Mutating a nanobody against an SRPBCC domain-containing protein

The target is an SRPBCC domain-containing protein from Paenibacillaceae, possibly a single domain of it.

Target sequence: MKLKPLRPQKSDAELIVTRTLDAPRELVFEVFTQSEHLLQWWGPQGYEMDVARFEPQPEGVFLYSQKSPEGQLMWGKFVYEEIAKPDRLVYRNSFSDAEGHAIRAPFNVNWPLEIRNVYTFEAKDGKTFMTLRGVPIDPTKKERKTFEAAIEMVKGGFAGTLGQLEEYLSKLAKK

Starting nanobody, numbered sequentially along the chain: QVQLQESGGGLVQAGGSLRLSCAASGNTSSTARLGWYRQAPGKEREFVAAIYRSRSTEYADSVKGRFTISRDNAKNTVYLQMNSLKPEDTAVYYCASGRLRYWGQGTQVTVSS

Predicted complex (target, then binder):
């Protein structure tokens, strides 16, 4: 039996996440672009996180570690492409070694090496409407299929991270 | 888990200098960023300075030009050189790491006029 695509490829390999965040856009942008803030919300719930390099400007690197409750250590990296305060943030992310060299994902070697993430932030009624678009960079066929098959799982995992963001923003709003 | 030990606090005249140390032991994956914070009586704890394994630095505006943070990666130790001290720098100084979950016991700095 032969599987047939339902329609031509249209960049279905995009991760799209939207959220209305209960904070002013300027605060939201700071929370995405300062290490003191990122340390509070970035990453899976329950993980320890640290920052080895933080250069929030075009071509700058954010190199971070994440450690599971079981002690498993991994590294991740952003390379910033655009930081347009207060409404647009673009970076390429990858898994990394401790020195900042991109490596294949530990859970699947066919995961795309790099993903471009584009955030936009729109001010609405004292709140912020955030849109994230994540797309693989120059994926092989296998990498595209792996990304597509995992989109819902990745959205689910990222929803947990966004929950931490929402909780953190509510603490900042209380002052 | 990481353990942080501050030292070097004391009493100093306004205009003087002190050098604080923070020795980190245990989980090195939680010490890539180390920061100094301070808390004066009746005030909230505030950020002072941070340093990364890359040795790039960040400073609060109130201390820029007077304080210098540095680190010895081999010793996993961070230093805060405090020059031109003012009475308003009087506080307990804390070292912190991780998601700001790991804190030392603090070291008192008192600047007399």
């Amino acid at each position: 039996m032969k599987l047939k695509p339902l329609r031509p490829q249209k960049s279905d390999a995009e991760l799209i996440v939207t959220r209305t965040l209960d904070a002013p856009r300027e605060l939201v942008f700071e929370v995405f672009t300062q290490s003191e803030h990122l340390l509070q919300w970035w990453g899976p719930q329950g993980y320890e996180m640290d920052v080895a390099r933080f250069e929030p400007q075009p071509e700058g690197v954010f190199l971070y570690s994440q450690k599971s409750p079981e002690g498993q250590l991994m590294w991740g990296k952003f390379v910033y492409e655009e930081i347009a305060k207060p409404d647009r943030l673009v970076y390429r992310n990858s898994f990394s070694d401790a020195e900042g060299h991109a490596i294949r994902a530990p859970f699947n070697v066919n995961w795309p090496l790099e993903i471009r993430n584009v955030y936009t932030f729109e001010a609405k009624d004292g709140k912020t409407f955030m849109t994230l678009r994540g797309v693989p960079i120059d994926p092989t066929k296998k990498e595209r299929k792996t990304f597509e098959a995992a989109i819902e799982m990745v959205k689910g995992g990222f929803a947990g991270t966004l929950g931490q963001l929402e909780e953190y923003l509510s603490k900042l709003a209380k002052k | 888990q990481v353990q942080l030990q501050e030292s070097g606090g004391g009493l100093v005249q306004a205009g003087g200098s002190l050098r604080l140390s923070c020795a980190a032991s245990g989980n090195t994956s939680s010490t890539a960023r180390l920061g100094w914070y301070r808390q004066a009586p009746g005030k909230e704890r505030e950020f002072v300075a941070a340093i990364y394994r890359s040795r790039s630095t960040e400073y609060a505006d109130s201390v820029k030009g007077r304080f210098t943070i540095s680190r010895d990666n081999a010793k996993n130790t961070v230093y805060l050189q405090m020059n031109s001290l003012k009475p308003e720098d009087t506080a307990v100084y804390y070292c912190a790491s991780g998601r700001l979950r790991y804190w030392g016991q603090g070291t008192q700095v008192t600047v007399s006029s």

Every structure and effect described here comes from comparing computed models, and none is measured.

Trial 1 makes N27T, S29T and R33K in CDR1. By the model's reckoning, this variant is a far weaker binder than the starting design, which remains the incumbent. In that design, the binder's Asn27 only grazes target Lys67, and its Ser29 rests on target Leu73. Binder Arg33 does more: it hydrogen-bonds to target Ser35, lies against Leu39 and Val51, and uses its backbone to bond with Asp50 and Val51. Lysine keeps the charge but lacks arginine's flat, branched tip. That makes R33K a suspect, although the mutations arrive together and the variant has no reliable pose to inspect.

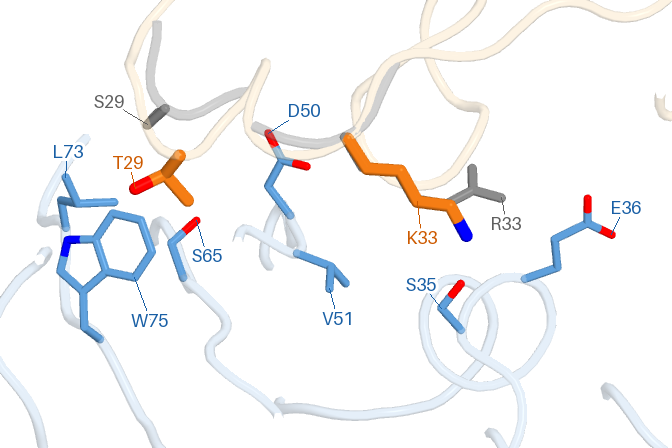
R33K and S29T overlaid on the earlier pose near target Ser35, Asp50, Val51 and Leu73, with old side chains gray, new ones orange and target residues blue. These views use one predicted model apiece and draw its polar contacts as dashes; the text follows the consensus of the predictions, so the two can differ.

Trial 2 combines T31I, A32G and R101Q. There is reason to expect that they make binding much weaker than the incumbent's. The backbones of binder Thr31 and Ala32 hydrogen-bond to target Asp50, and Ala32 also nestles against Asp50 and Ala52. Binder Arg101 has no consistent partner. Glycine removes a methyl group and adds flexibility, which might unsettle this stretch of loop, but the model cannot place the variant with confidence.

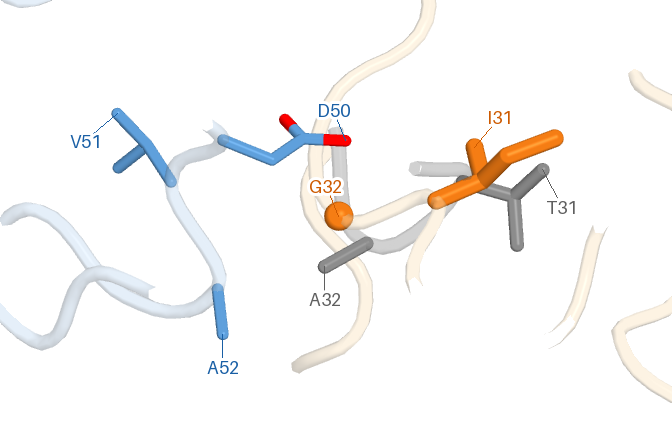
A32G and T31I beside target Asp50, Val51 and Ala52.

Trial 3 pairs E58W with R99I. The change is predicted to hurt binding badly. Binder Glu58 merely brushes target Ser35 and Phe54, whereas binder Arg99 hydrogen-bonds to the target backbone at Leu39, Trp42 and Tyr47 and leans on Leu39 and Met49. An isoleucine side chain cannot make those bonds, and tryptophan adds considerable bulk. Either could explain why no convincing complex emerges.

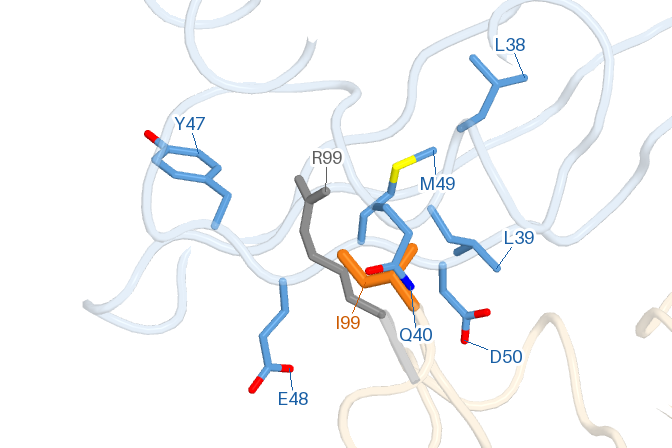
R99I overlaid on the earlier pose among target Leu39, Gln40, Tyr47 and Met49.

Trial 4 tests G98I alone. Modelled with the target, this variant seems a much weaker binder. Gly98, in the binder's CDR3, makes only glancing contact with target Leu39 and Met49. Those hydrophobic neighbors might look inviting for isoleucine, yet the variant finds no dependable pose. Perhaps there is no room for a branched side chain, or the loop needs a backbone shape that glycine adopts easily.

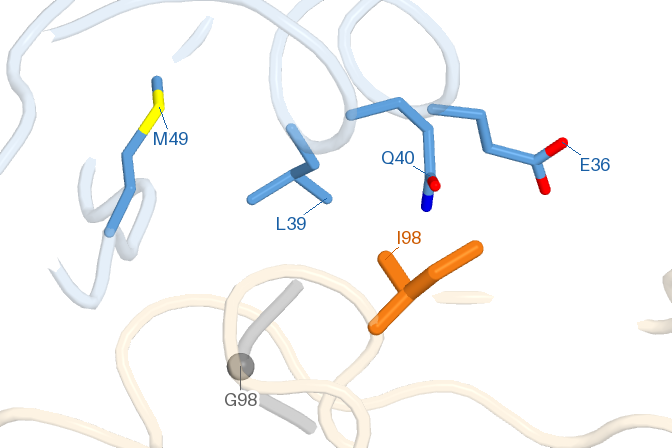
G98I overlaid on the earlier pose near target Leu39 and Met49.

Trial 5 turns to CDR2. When Y52F and S56N are introduced, the predicted complex is tighter, and the variant becomes the incumbent. Binder Tyr52 hydrogen-bonds to target Ser35 and sits against Ser35, Val51, Ala52 and Phe54. Phenylalanine gives up the bond but keeps that packing and extends it to target Arg53. Binder Asn56 skims target Phe54, as the serine does, and now Glu55 too. Nearby, binder Ser54 gains a hydrogen bond to the backbone of target Ala52. The ring at 52 appears to matter more than its hydroxyl, though neither mutation can take the credit alone.

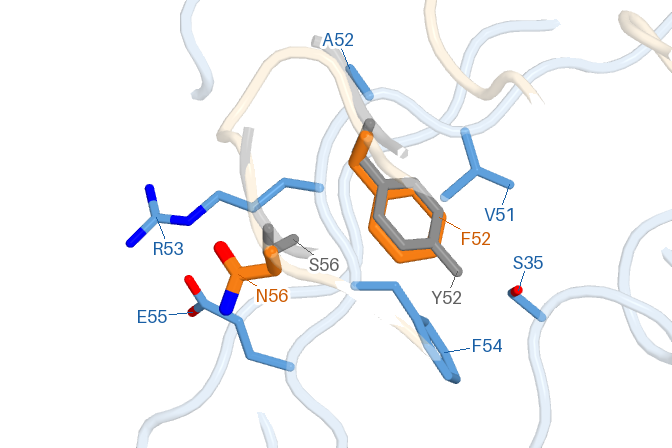
Y52F and S56N beside target Ser35, Val51, Ala52, Arg53, Phe54 and Glu55.

Trial 6 adds S30D, N56Y and R99Y. Predicted affinity is greatly improved, so all three are carried forward in a new incumbent. Binder Tyr56 settles onto target Phe54 and Pro56, ring-shaped partners well suited to an aromatic side chain. Binder Tyr99 trades the arginine's bonds to the target backbone at Leu39 and Trp42 for hydrogen bonds to Gln40 and the backbone of Glu36. It lies against target Glu36, Leu39, Gln40 and Asp50, and its own backbone bonds to Asp50. Binder Asp30 replaces a lightly touching serine and puts a negative charge near target Asp50, hardly an obvious benefit.

The nanobody also shifts on the target. Binder residues 31 to 33 lose their backbone bonds to target Asp50, while target Glu36 gains a salt bridge with binder Arg33 and both a hydrogen bond and packing with framework Tyr37. The gain may therefore owe something to the whole rearrangement.

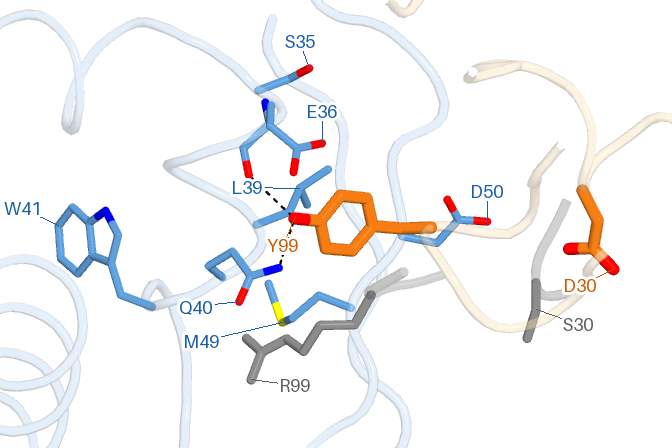
R99Y and S30D with target Glu36, Leu39, Gln40 and Asp50.

Trial 7 makes the reversion Y99R. The model rates this variant a far weaker binder than the incumbent. The pose moves again. Binder Arg99 still hydrogen-bonds to target Gln40, but it loses the tyrosine's contacts with Glu36, Leu39 and Asp50, resting instead on Gln40 and Tyr168 near the like charge of Lys171. Binder Arg33 loses its bond to target Ser35. Some new contacts form and the Asp30 repulsion disappears, evidently without making up the difference. In this background, tyrosine is favored over arginine.

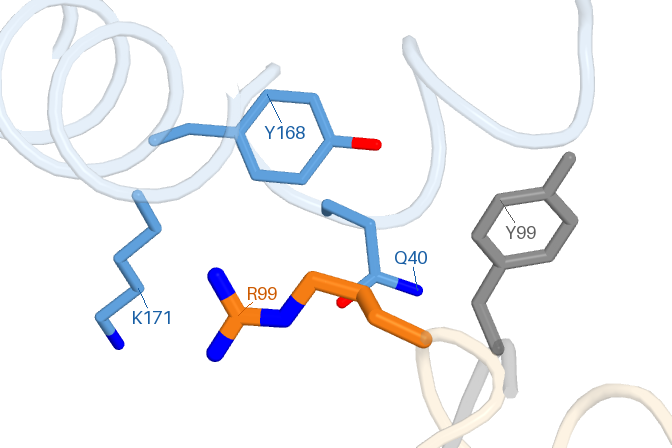
Y99R near target Gln40, Tyr168 and Lys171, with the old binder overlaid on the new pose.

Trial 8 isolates R33G. We can expect it to make binding much weaker. In the incumbent, binder Arg33 forms the salt bridge with target Glu36, hydrogen-bonds to Ser35 and touches Val51. Glycine has no side chain for any of this, and the model offers no trustworthy pose. The arginine looks like an anchor.

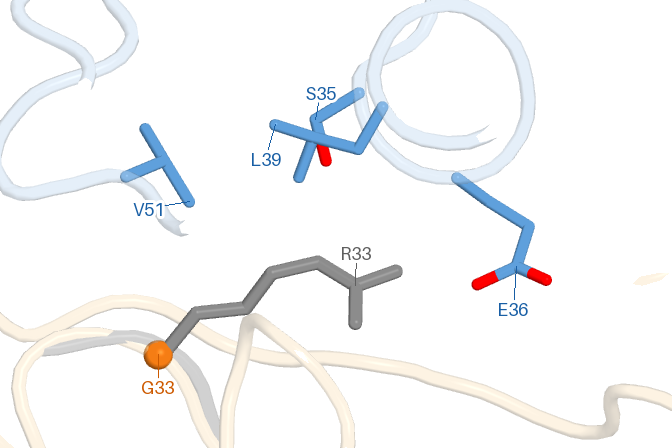
R33G overlaid on the earlier pose near target Ser35, Glu36, Leu39 and Val51.

Trial 9 brings together D30Q, A32L and Y99I. In the prediction, these changes hurt binding severely. Glutamine would remove the repulsion between binder Asp30 and target Asp50. However, leucine needs much more space than binder Ala32, which sits against target Ala52, and isoleucine lacks the tyrosine's polar tip. With no settled pose, crowding is only one possible explanation.

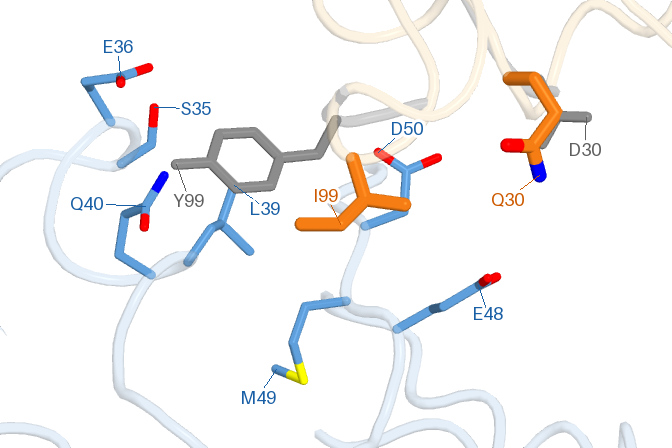
Y99I and D30Q overlaid on the earlier pose near target Glu36, Leu39, Gln40 and Asp50.

Trial 10 makes D30T, E58A and Y99Q. The modelled variant appears to be a far poorer binder. Binder Glu58, marginal at the start, now hydrogen-bonds to target Ser35 and to the backbone of Ser35 and Glu36, and lies along Gln34 and Ser35. Alanine cannot supply those bonds. Their loss is a plausible cause, but positions 30 and 99 change too, and the variant's placement is too uncertain to tell.

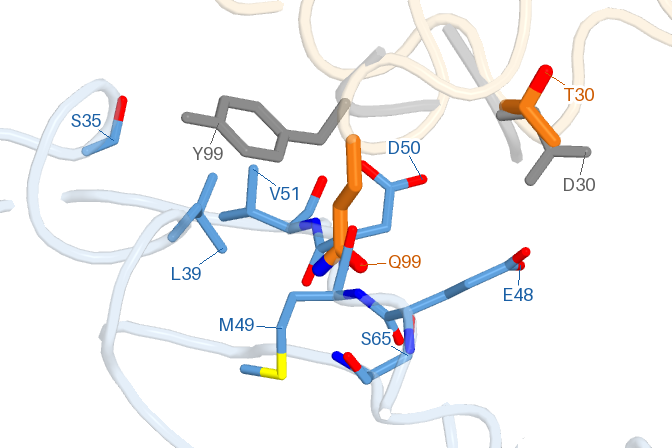
Y99Q and D30T overlaid on the earlier pose near target Leu39, Met49 and Asp50.

Trial 11 introduces E58K and Y99R, and the computed complex is much weaker, with no well-defined pose. Binder Glu58 sits at the start of a target helix, where exposed backbone NH groups typically welcome a carboxylate. Lysine would be a poor chemical match. Still, Y99R is already very costly by itself, so this trial says little about position 58.

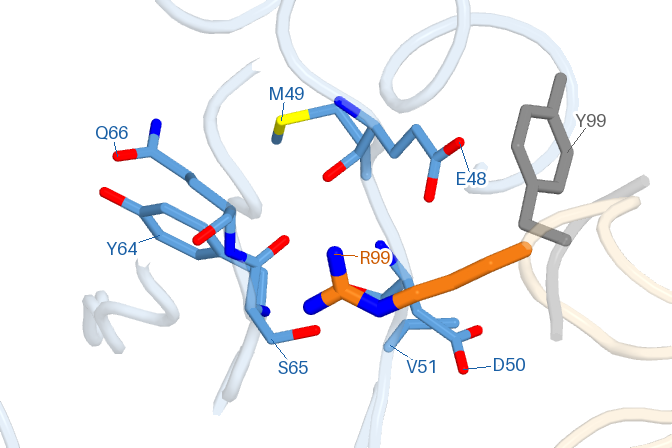
Y99R overlaid on the earlier pose near target Glu48, Met49, Asp50 and Val51.

Trial 12 tests R33K by itself. Predicted affinity is severely compromised. Lysine could in principle pair with target Glu36, yet the model finds no convincing arrangement. Taken with R33G, this suggests that charge alone is insufficient at binder position 33. Arginine's longer reach and branched tip may be what let it engage target Ser35 and Glu36 at once.

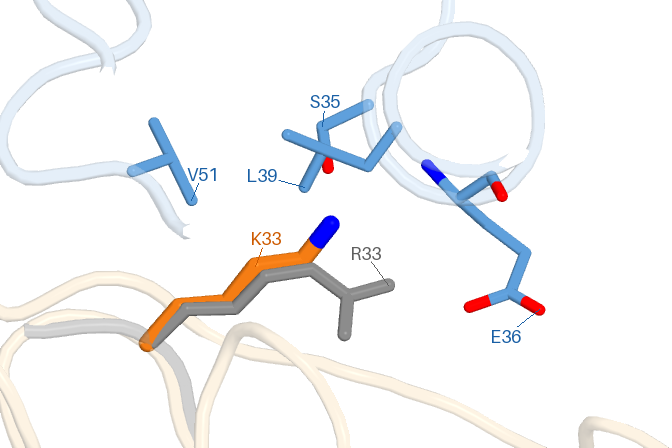
R33K overlaid on the earlier pose near target Ser35, Glu36, Leu39 and Val51.

Trial 13 combines D30H, A32Y and Y99R. As the model judges it, the variant is a far weaker binder than the incumbent. Histidine removes the negative charge beside target Asp50, and tyrosine puts a large ring where binder Ala32 meets target Ala52. No reliable pose results. Since Y99R could account for the loss unaided, the other mutations cannot be judged separately.

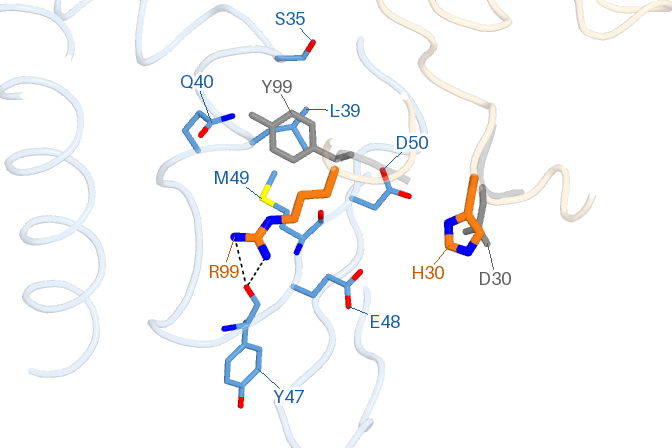
Y99R and D30H near target Leu39, Gln40, Met49 and Asp50.

Trial 14 makes F52Y, G98S and Y99F. There are grounds to expect much weaker binding. Each mutation looks modest: a hydroxyl returns to the binder ring lying on target Ser35, Val51 and Phe54, a small side chain appears beside target Met49 and Asp50, and the ring at 99 loses its hydroxyl. Even so, the variant cannot be confidently positioned. The result agrees with the earlier hints favoring Phe52 and Gly98, without proving either.

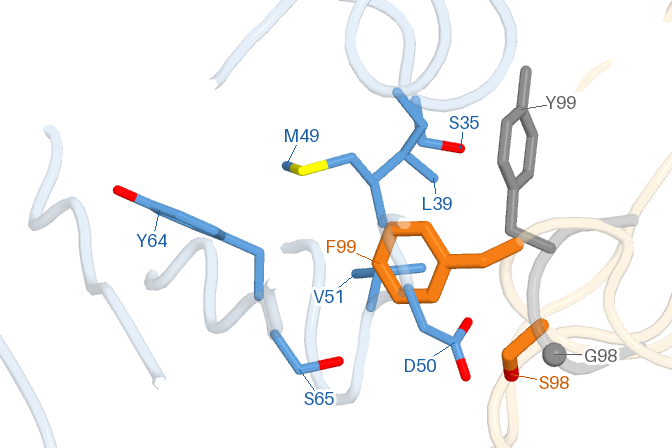
Y99F and G98S overlaid on the earlier pose near target Leu39, Met49 and Asp50.

Trial 15 applies Y56T, L100E and R101K. The set is predicted to damage binding heavily, and it yields no dependable pose. Threonine cannot cover target Phe54 and Pro56 as binder Tyr56 does. Binder Leu100 hardly meets target Gln40, but glutamate there adds negative charge near an already acidic surface. Binder Arg101 forms a salt bridge with target Asp50, close to the like charge of Lys67, and lysine may not reproduce that geometry. Any of these could contribute.

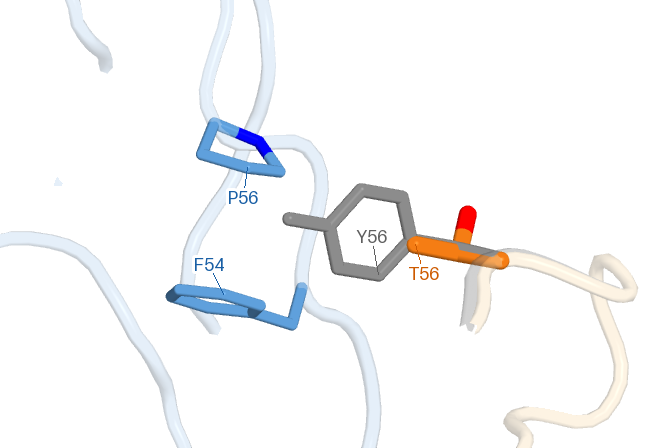
Y56T overlaid on the earlier pose beside target Phe54 and Pro56.

Trial 16 pairs F52R with L100R. In the modelled complex, this variant looks a much weaker binder. Arginine at 52 replaces the binder's ring with a flexible, charged chain at the largely nonpolar patch around target Val51 and Phe54. That seems a likelier problem than altering the peripheral binder Leu100, though there is no credible pose to confirm it.

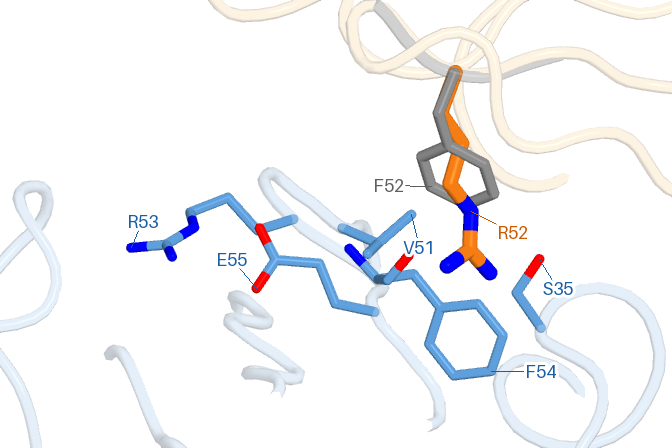
F52R overlaid on the earlier pose near target Ser35, Val51, Arg53 and Phe54.

Trial 17 introduces R33G and Y56D, and the predicted complex is far weaker. The binder loses the arginine that holds target Ser35 and Glu36, along with the ring covering target Phe54 and Pro56, and no clear pose remains. Aspartate seems ill suited to that nonpolar surface, but R33G alone is enough to produce such a result.

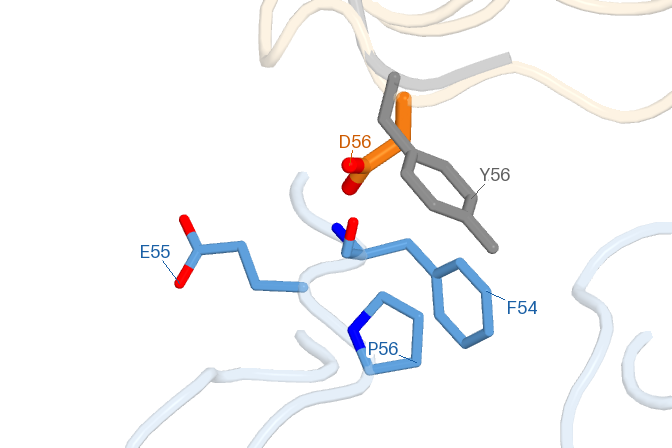
Y56D overlaid on the earlier pose beside target Phe54, Glu55 and Pro56.

Trial 18 makes the single mutation Y99G. Predicted affinity is improved, and the variant becomes the incumbent. Binder Gly99 keeps the backbone hydrogen bond to target Asp50 and surrenders all the tyrosine's side-chain contacts. Binder Arg33 also leaves target Val51, and binder Arg101 loses its salt bridge to Asp50, now pairing with target Glu48. The contacts do not readily explain the gain. Glycine may ease crowding or strain in CDR3, with the backbone bond mattering more than any side chain tried here.

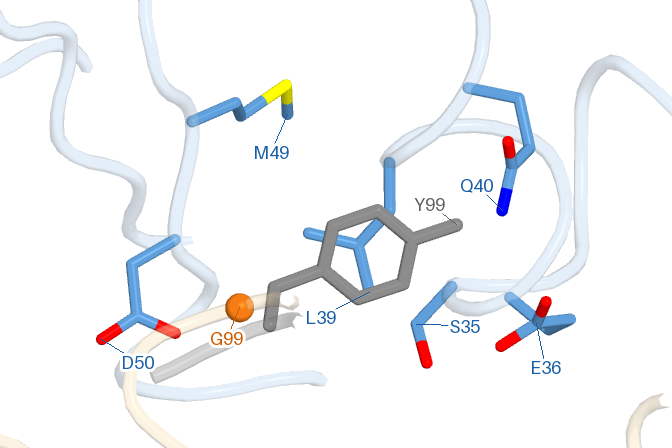
Y99G near target Glu36, Leu39, Gln40 and Asp50.

This variant is the best overall. It differs from the start by S30D, Y52F, S56Y and R99G, has a confidently modelled interface, and is predicted to bind far better.

Final sequence: QVQLQESGGGLVQAGGSLRLSCAASGNTSDTARLGWYRQAPGKEREFVAAIFRSRYTEYADSVKGRFTISRDNAKNTVYLQMNSLKPEDTAVYYCASGGLRYWGQGTQVTVSS

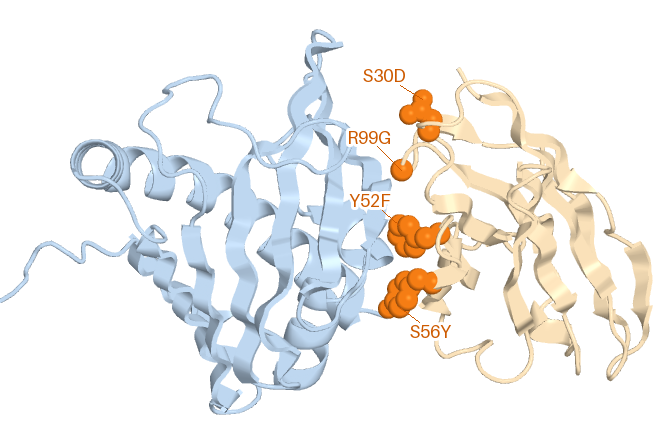
The whole final complex, with the target pale blue, the binder pale orange and the side chains that differ from the start as orange spheres.

The predictions favor a binder that grips the target helix at Ser35 and Glu36 with polar groups and covers the neighboring strand with aromatic ones. Binder Arg33 has the firmest support, since neither lysine nor glycine can replace it. Binder Glu58 supplies a carboxylate to the start of the helix, while framework Tyr37 and Phe47 lie against target Glu36. Binder Phe52 and Tyr56 cover target Val51, Phe54 and Pro56, although their value, like that of Glu58, is inferred from contacts and combined mutations.

Elsewhere the models prefer small residues: alanine at binder position 32 against target Ala52, and glycines at 98 and 99, where the backbone of 99 reaches target Asp50. Tyrosine is the next best choice seen at 99. Binder Arg101 offers a positive partner for target Glu48. The predictions argue against bulk at 98, arginine at 99 and, less certainly, larger residues at 32 or loss of the rings at 52 and 56. Binder Asp30 still sits near the like charge of target Asp50 and is never changed alone, so nothing shows that the target prefers it.